Researcher: The target is a DUF1642 domain-containing protein from Companilactobacillus.

Target sequence: MKYKLKLDYTADELKELKELSKVCASPMTAVWLVVDSENDDDMFIKLQAKYNAIEHEDEFNFMADINNVVMGTAIFPEKEYVVHDKVTDQYIYYSIKRIGLFWGQSGAKIPYKNTKKWWLSINPAYEPMLVEADNEEY

Starting minibinder: SKLTEAILSVDLEGDVYKLMNYVKNSEQTALALAFYAKFKKIKKVKDPEERERRLKELKEEFAKKVKESEERNQ

Computed backbone of the complex, before any changes:
Amino acid sequence: MKYKLKLDYTADELKELKELSKVCASPMTAVWLVVDSENDDDMFIKLQAKYNAIEHEDEFNFMADINNVVMGTAIFPEKEYVVHDKVTDQYIYYSIKRIGLFWGQSGAKIPYKNTKKWWLSINPAYEPMLVEADNEEY
Amino acid sequence: SKLTEAILSVDLEGDVYKLMNYVKNSEQTALALAFYAKFKKIKKVKDPEERERRLKELKEEFAKKVKESEERNQ
Repeated sequence: MKYKLKLDYTADELKELKELSKVCASPMTAVWLVVDSENDDDMFIKLQAKYNAIEHEDEFNFMADINNVVMGTAIFPEKEYVVHDKVTDQYIYYSIKRIGLFWGQSGAKIPYKNTKKWWLSINPAYEPMLVEADNEEY
Repeated sequence: SKLTEAILSVDLEGDVYKLMNYVKNSEQTALALAFYAKFKKIKKVKDPEERERRLKELKEEFAKKVKESEERNQ
């Protein structure tokens, strides 16, 4: 059974977690890289900031997450995307009332979010319009 | 337990990495990693008296956490 990460991470933090698993063979090395703020060539600035910002109650879960990432037992949440047509400044939304997707102008509602694989299964033409959900201002 | 004894024996000059030799499961591993992270921060405290005070408190806190974890897993 694969381990689900316990804390919530931004896209940048997830990217750093994946890099951590690539460069570290041991959880101790990984923790050292994350907690030692004096390392000038540190690739893990976002995780360092997260460690320093979390409450002490979350510290155990953060260490468990790091351990499982490094040991290869963690599953990562799949990135979610919205579909944005930059030419028209429209996004795809979902209507529960109409049970369907529709195009709408920015700012009216929260755009529909789903994985890249899901969007491309609906329409492969969406690929150039996919924007990471945590990087887009609505 | 050996992990509890190892935690209580940690000093500022010692090799804290050796705690990992005594972890028996993933919960103890996360506890040892959390202890290690806090230990590294304590070593950077400039006041020697404050460093020792914080280390004593850390050791007592984590020895208790390890004992509680062991009781849950019986």

Modeller: All structures and binding effects here are predictions, and experiments might show something different.

Researcher: Estimate whether p.Leu33Tyr in the binder improves, impairs or maintains binding.

Modeller: It likely impairs binding severely. Leu33, on binder helix 3, nestles among target Pro27, Met28, Val31, Met63 and Asn67. With tyrosine, no reliable complex is predicted, which suggests that the large, rigid ring does not fit this mostly nonpolar pocket.

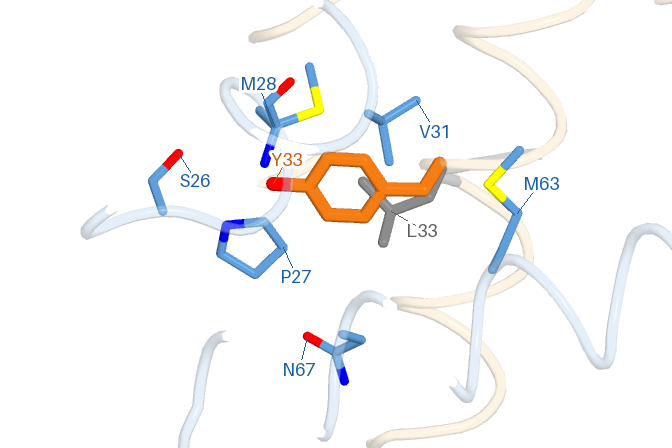
Binder p.Leu33Tyr, with the old side chain gray, the new one orange, and target residues including Pro27, Met28 and Met63 blue. In every panel, a dashed line is a polar contact in that particular model; only those that persist from model to model count as bonds in the text.

Researcher: What does p.Ala37Ile do to affinity?

Modeller: It reduces predicted affinity. Ala37, one turn along the same helix, lies against target Val35 and Tyr51. The isoleucine variant cannot be placed with confidence, perhaps because a branched side chain needs more room than the methyl group occupies.

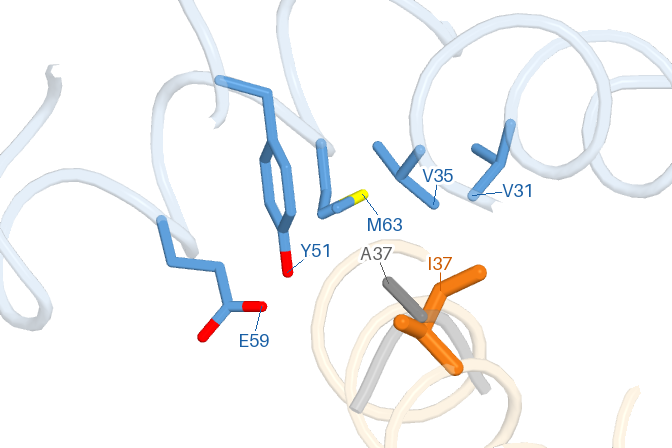
Binder p.Ala37Ile near target Val35, Tyr51 and Met63.

Researcher: Is p.Met20Glu an upgrade over the parent, the best design so far?

Modeller: No, it is a predicted downgrade. Met20, on binder helix 2, touches target Met28, and glutamate leaves the binding arrangement uncertain. A carboxylate is probably a poor partner for that nonpolar side chain.

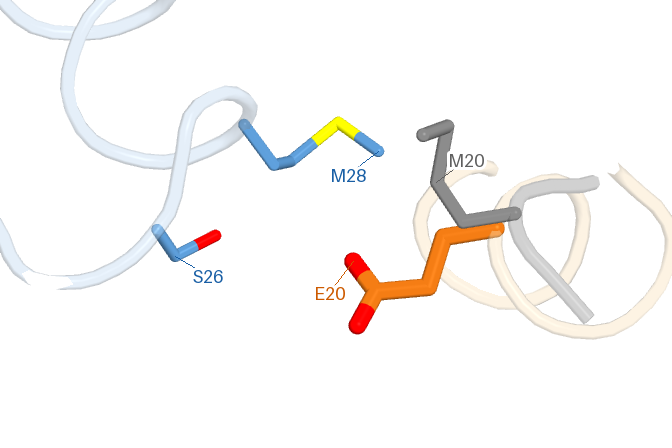
Binder p.Met20Glu beside target Ser26 and Met28.

Researcher: Does p.Glu27Trp reduce the binder's hold on the target?

Modeller: No, the modelled hold is about the same. Glu27, on helix 3, rests against target Phe60, whereas tryptophan finds no consistent contact. Offering one aromatic ring to another apparently is not enough, and the parent stays.

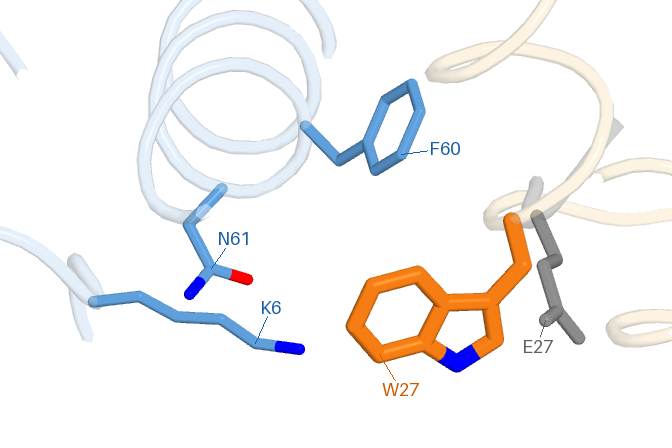
Binder p.Glu27Trp with target Lys6, Phe60 and Asn61.

Researcher: Is p.Ala37Glu likely to improve, impair or maintain binding?

Modeller: It likely impairs it greatly. Alanine's fit against target Val35 and Tyr51 gives way to an unreliable docking. Since isoleucine also fares poorly, space seems limited here, and burying a charge may add a further cost.

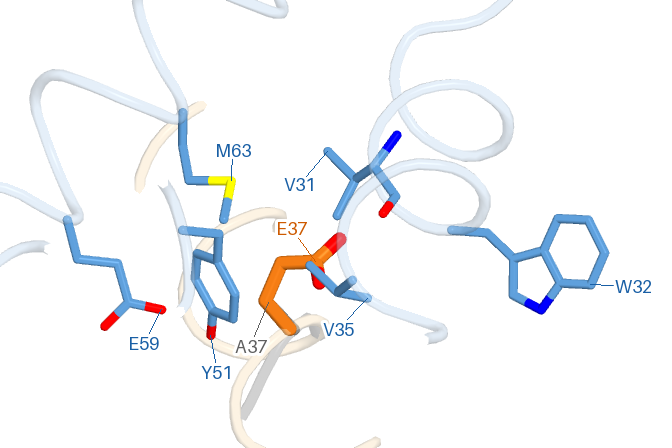
Binder p.Ala37Glu among target Val35, Tyr51 and Glu59.

Researcher: How does p.Tyr36Phe affect affinity?

Modeller: It leaves computed affinity roughly alone, so tyrosine stays. Tyr36, on helix 3, meets target Met28, Val31 and Trp32, while phenylalanine keeps only Met28. Binder Tyr17 gains packing and a hydrogen bond with target Trp32, which may compensate.

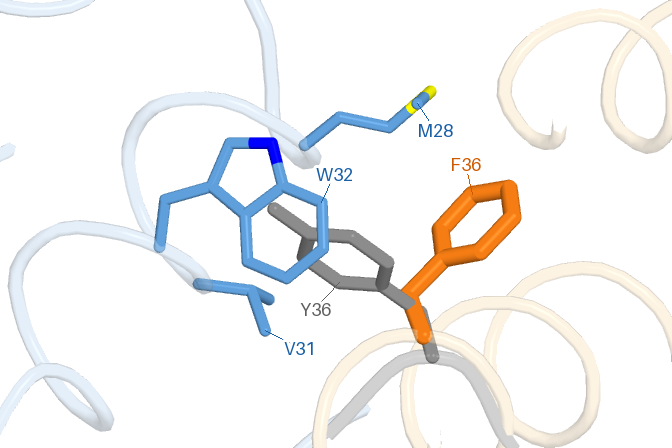
Binder p.Tyr36Phe beside target Met28, Val31 and Trp32.

Researcher: Is p.Ala30Ile an upgrade over the parent?

Modeller: Yes, it is a predicted upgrade and becomes the parent. Ala30, on helix 3, touches target Phe60, Met63 and Ala64, and isoleucine retains Phe60 and Ala64. Target Phe60 also gains binder Ala34, Phe62 and Lys65 as neighbours while losing Glu27. The larger nonpolar side chain may help cover this aromatic patch.

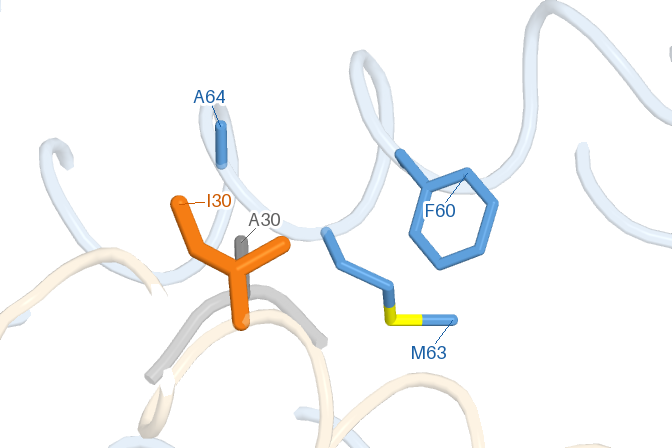
Binder p.Ala30Ile near target Phe60, Met63 and Ala64.

Researcher: Does p.Ala34Glu loosen the hold?

Modeller: Yes, the predicted hold is much weaker. In this parent, Ala34 on helix 3 touches target Phe60, but glutamate yields no dependable complex. Its charge would sit near nonpolar surface and target Glu59, so both lost hydration and repulsion are plausible.

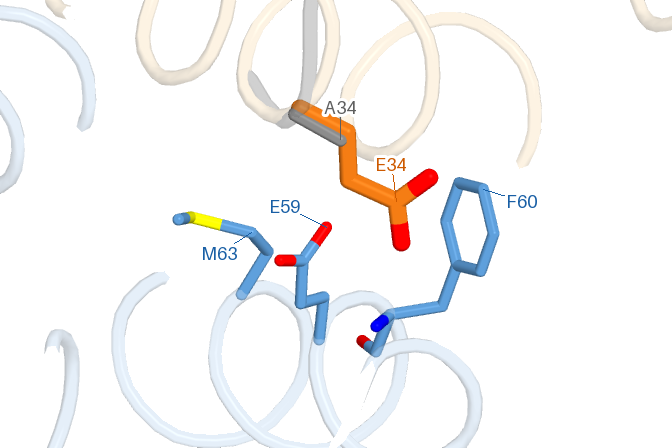
Binder p.Ala34Glu with target Glu59, Phe60 and Met63.

Researcher: Estimate whether p.Ala34Leu improves, impairs or maintains binding.

Modeller: It likely improves binding greatly, and Leu34 joins Ile30 in the parent. Leucine trades alanine's contact with target Phe60 for Glu59 and Met63. Binder Ile30 now reaches target Met63 and Asn67, and binder Glu27 returns to Phe60 as Phe62 and Lys65 leave it. Leucine seems to fill space that alanine leaves empty, without introducing a charge.

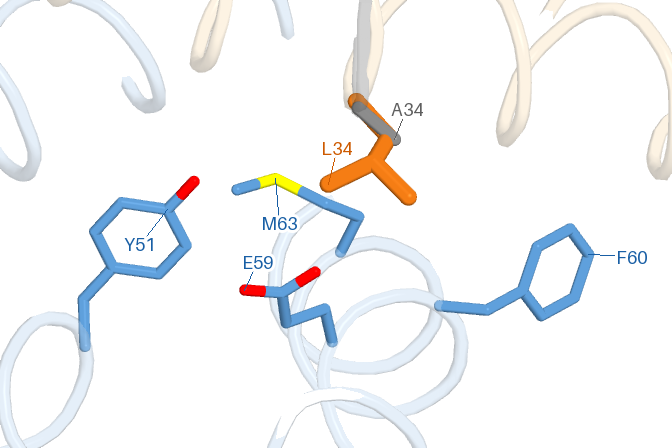
Binder p.Ala34Leu among target Tyr51, Glu59, Phe60 and Met63.

Researcher: What does p.Ile30Thr do to affinity?

Modeller: Expected affinity hardly moves, and isoleucine stays. Threonine keeps target Phe60, Met63 and Ala64 but loses Asn67, while binder Leu34 picks up Phe60. Isoleucine and threonine both branch next to the backbone, so that shape may matter more here than being wholly nonpolar.

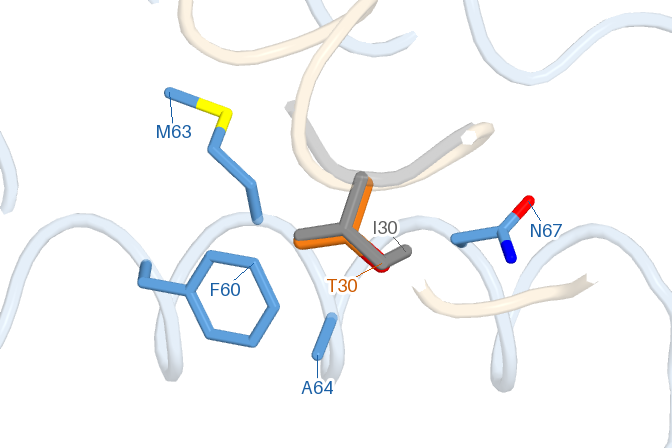
Binder p.Ile30Thr near target Phe60, Met63, Ala64 and Asn67.

Researcher: Is p.Lys38Asp an upgrade for binding?

Modeller: No, it is a computed downgrade. Lys38, on helix 3, forms a salt bridge with target Glu59, and aspartate puts a like charge there instead. Other contacts shift too, including binder Lys41's hydrogen bond, from target Asn52 to Tyr51. Turning attraction into repulsion is the likeliest cause.

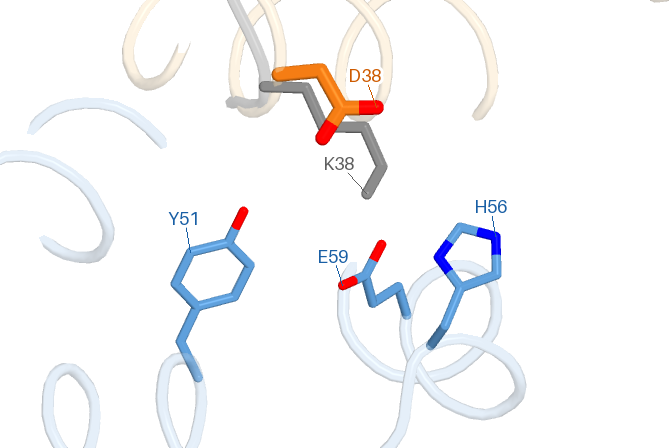
Binder p.Lys38Asp with target Tyr51, His56 and Glu59.

Researcher: Does p.Leu34Phe weaken the binder's hold?

Modeller: Yes, the modelled hold drops sharply. Leucine fits against target Glu59 and Met63, whereas phenylalanine gives no trustworthy placement. The site appears to have room for more than alanine, but not for a broad, flat ring.

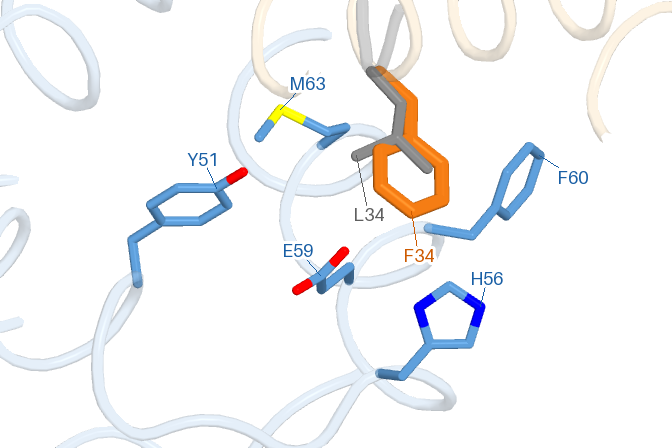
Binder p.Leu34Phe beside target Glu59, Phe60 and Met63.

Researcher: On the current parent, does p.Tyr36Phe improve, impair or maintain binding?

Modeller: It likely maintains it, and is not carried forward. This time phenylalanine preserves tyrosine's contacts with target Met28, Val31 and Trp32, and binder Lys40 gains one with Trp32. The hydroxyl looks dispensable in both backgrounds.

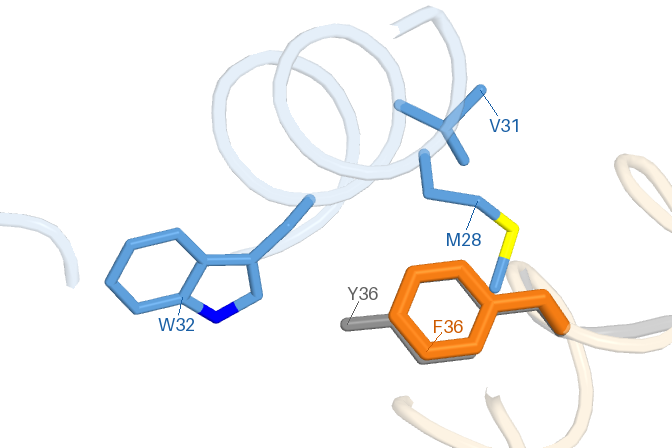
Binder p.Tyr36Phe with target Met28, Val31 and Trp32.

Researcher: What happens to affinity with p.Leu33Gln?

Modeller: Predicted affinity falls steeply. Glutamine still touches target Met28 and Val31 and makes a hydrogen bond to Asn67, but gives up leucine's packing with Pro27 and Met63. Binder Ile30 also loses Asn67. The hydrogen bond probably cannot repay the cost of putting a polar amide in a greasy pocket.

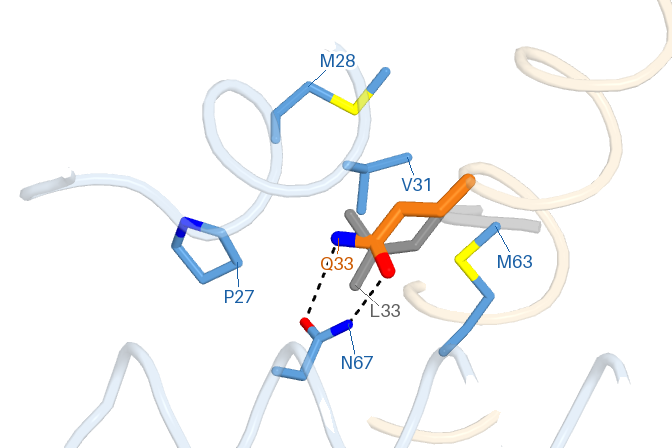
Binder p.Leu33Gln among target Met28, Val31 and Asn67.

Researcher: Is p.Glu61Phe an upgrade over the parent?

Modeller: No, it is a predicted downgrade. Glu61, on binder helix 4, only grazes target His56, and phenylalanine has no lasting target contact. Binder Ile30 loses target Asn67, but the contacts do not clearly explain the decline.

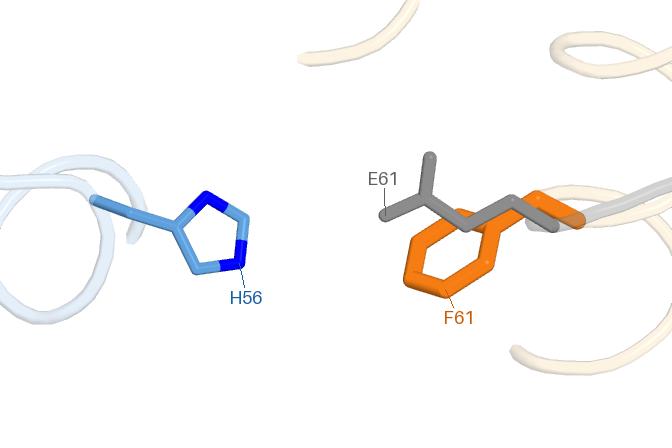
Binder p.Glu61Phe with target His56.

Researcher: Does p.Leu33Val reduce the hold?

Modeller: Yes, the expected hold is reduced. Valine keeps target Pro27, Met28, Val31 and Met63 but misses Asn67. Among other shifts, binder Tyr36 loses target Val31, and binder Lys44 loses its salt bridge to target Asp36. Valine seems chemically suitable but too short, a milder defect than those of tyrosine or glutamine.

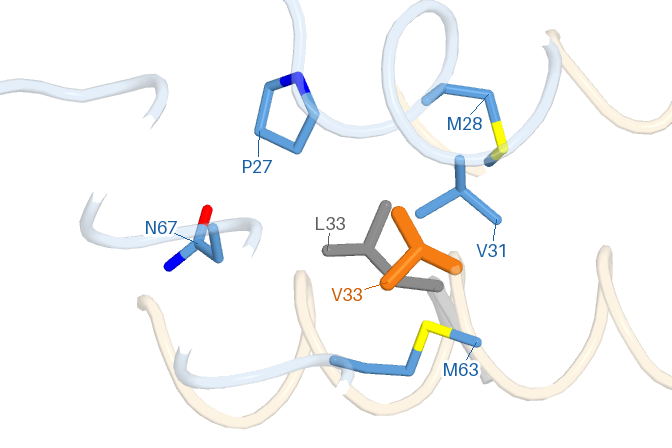
Binder p.Leu33Val near target Pro27, Val31, Met63 and Asn67.

Researcher: Estimate whether p.Lys40Leu improves, impairs or maintains binding.

Modeller: It likely improves it, and the mutation enters the parent. Lys40, on helix 3, touches target Val35 and forms a salt bridge with Asp36, whereas leucine lies against Trp32, Val35 and Asp36. Binder Lys41 gains target Val35, and binder Lys44 adds packing with Asp36 and a salt bridge to target Glu38. Better nonpolar coverage, helped by these neighbours, may outweigh the lost charge pair.

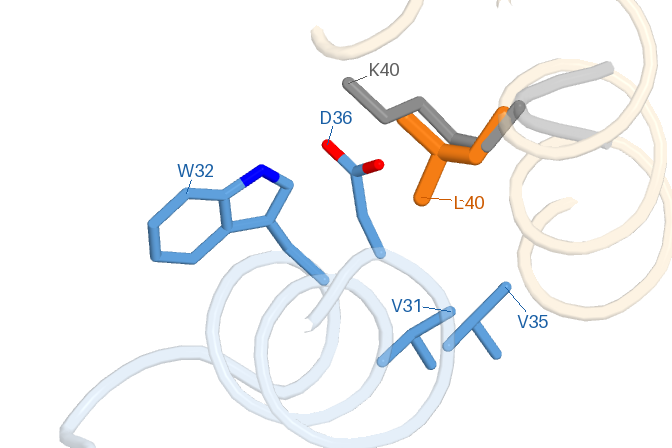
Binder p.Lys40Leu beside target Trp32, Val35 and Asp36.

Researcher: What does p.Tyr17Lys do to affinity?

Modeller: Modelled affinity is about the same, so the parent stands. Either side chain reaches target Met28 from binder helix 2. Lysine's hydrocarbon stretch can presumably stand in for the ring.

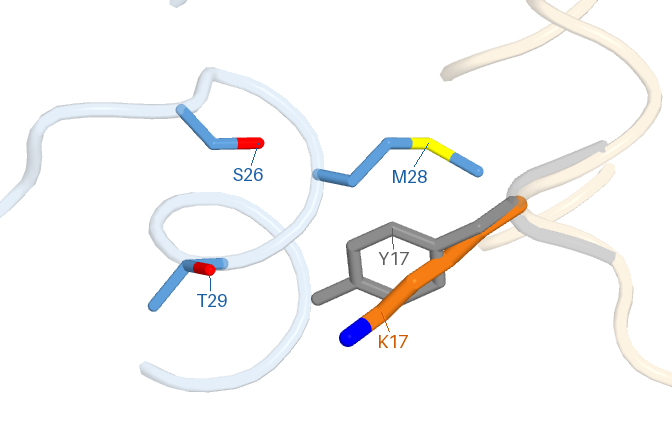
Binder p.Tyr17Lys near target Ser26, Met28 and Thr29.

Researcher: Is p.Lys44Arg an upgrade for binding?

Modeller: No, it is predicted to be a sideways move, and lysine stays. From helix 3, both form salt bridges with target Asp36 and Glu38, though packing shifts from Asp36 to Glu38. Either positive group appears to suit this acidic loop.

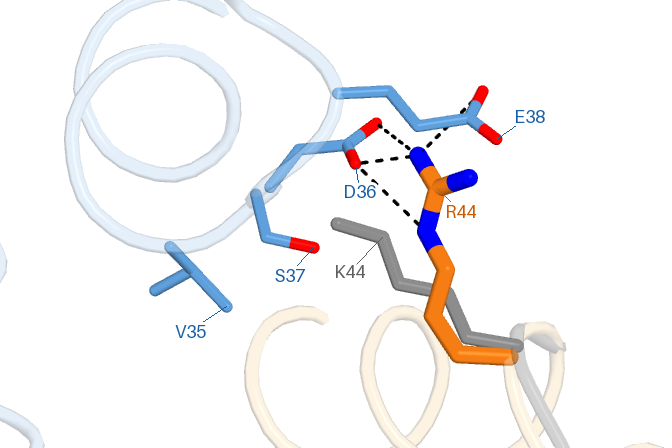
Binder p.Lys44Arg with target Asp36, Ser37 and Glu38.

Researcher: Which design is best overall?

Modeller: The one carrying p.Ala30Ile, p.Ala34Leu and p.Lys40Leu. It is predicted to bind far better than the start, with a confidently modelled interface.

Its sequence: SKLTEAILSVDLEGDVYKLMNYVKNSEQTILALLFYAKFLKIKKVKDPEERERRLKELKEEFAKKVKESEERNQ

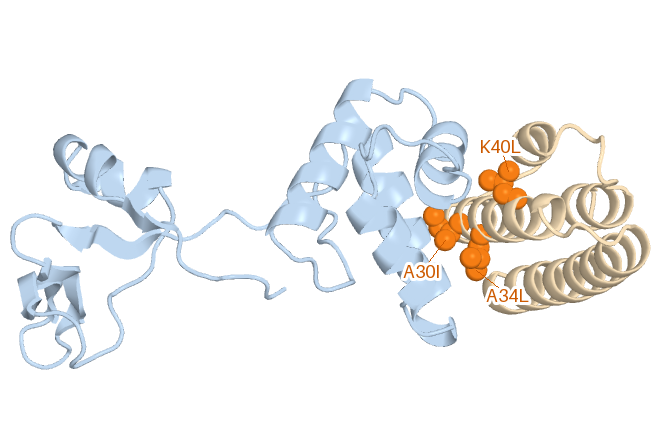
The whole final complex, with the target pale blue, the binder pale orange, and side chains that differ from the start as orange spheres.

Researcher: What does this target want from a binder?

Modeller: The predictions favor a helix that presents carefully sized nonpolar side chains. At its centre, binder Leu33 occupies the pocket around target Pro27, Met28, Val31 and Met63, and Leu34 lies against target Glu59 and Met63. Leucine outperforms the smaller, aromatic and polar alternatives tried at both positions. Binder position 30, over target Phe60 and Ala64, prefers isoleucine to alanine and accepts threonine, while position 40 prefers leucine to lysine beside target Trp32 and Val35. Binder Ala37 is best left small, and Met20 is favored over an acid next to target Met28.

Around that core, the predictions favor positive charge facing acidic residues: binder Lys38 opposite target Glu59, and lysine or arginine at binder position 44 opposite target Asp36 and Glu38. Binder position 36 accepts tyrosine or phenylalanine, and position 17 tyrosine or lysine. They disfavor aromatic rings at binder positions 33, 34 and 61, a shorter or polar side chain at 33, added bulk at 37, and negative charge at 20, 34, 37 or 38.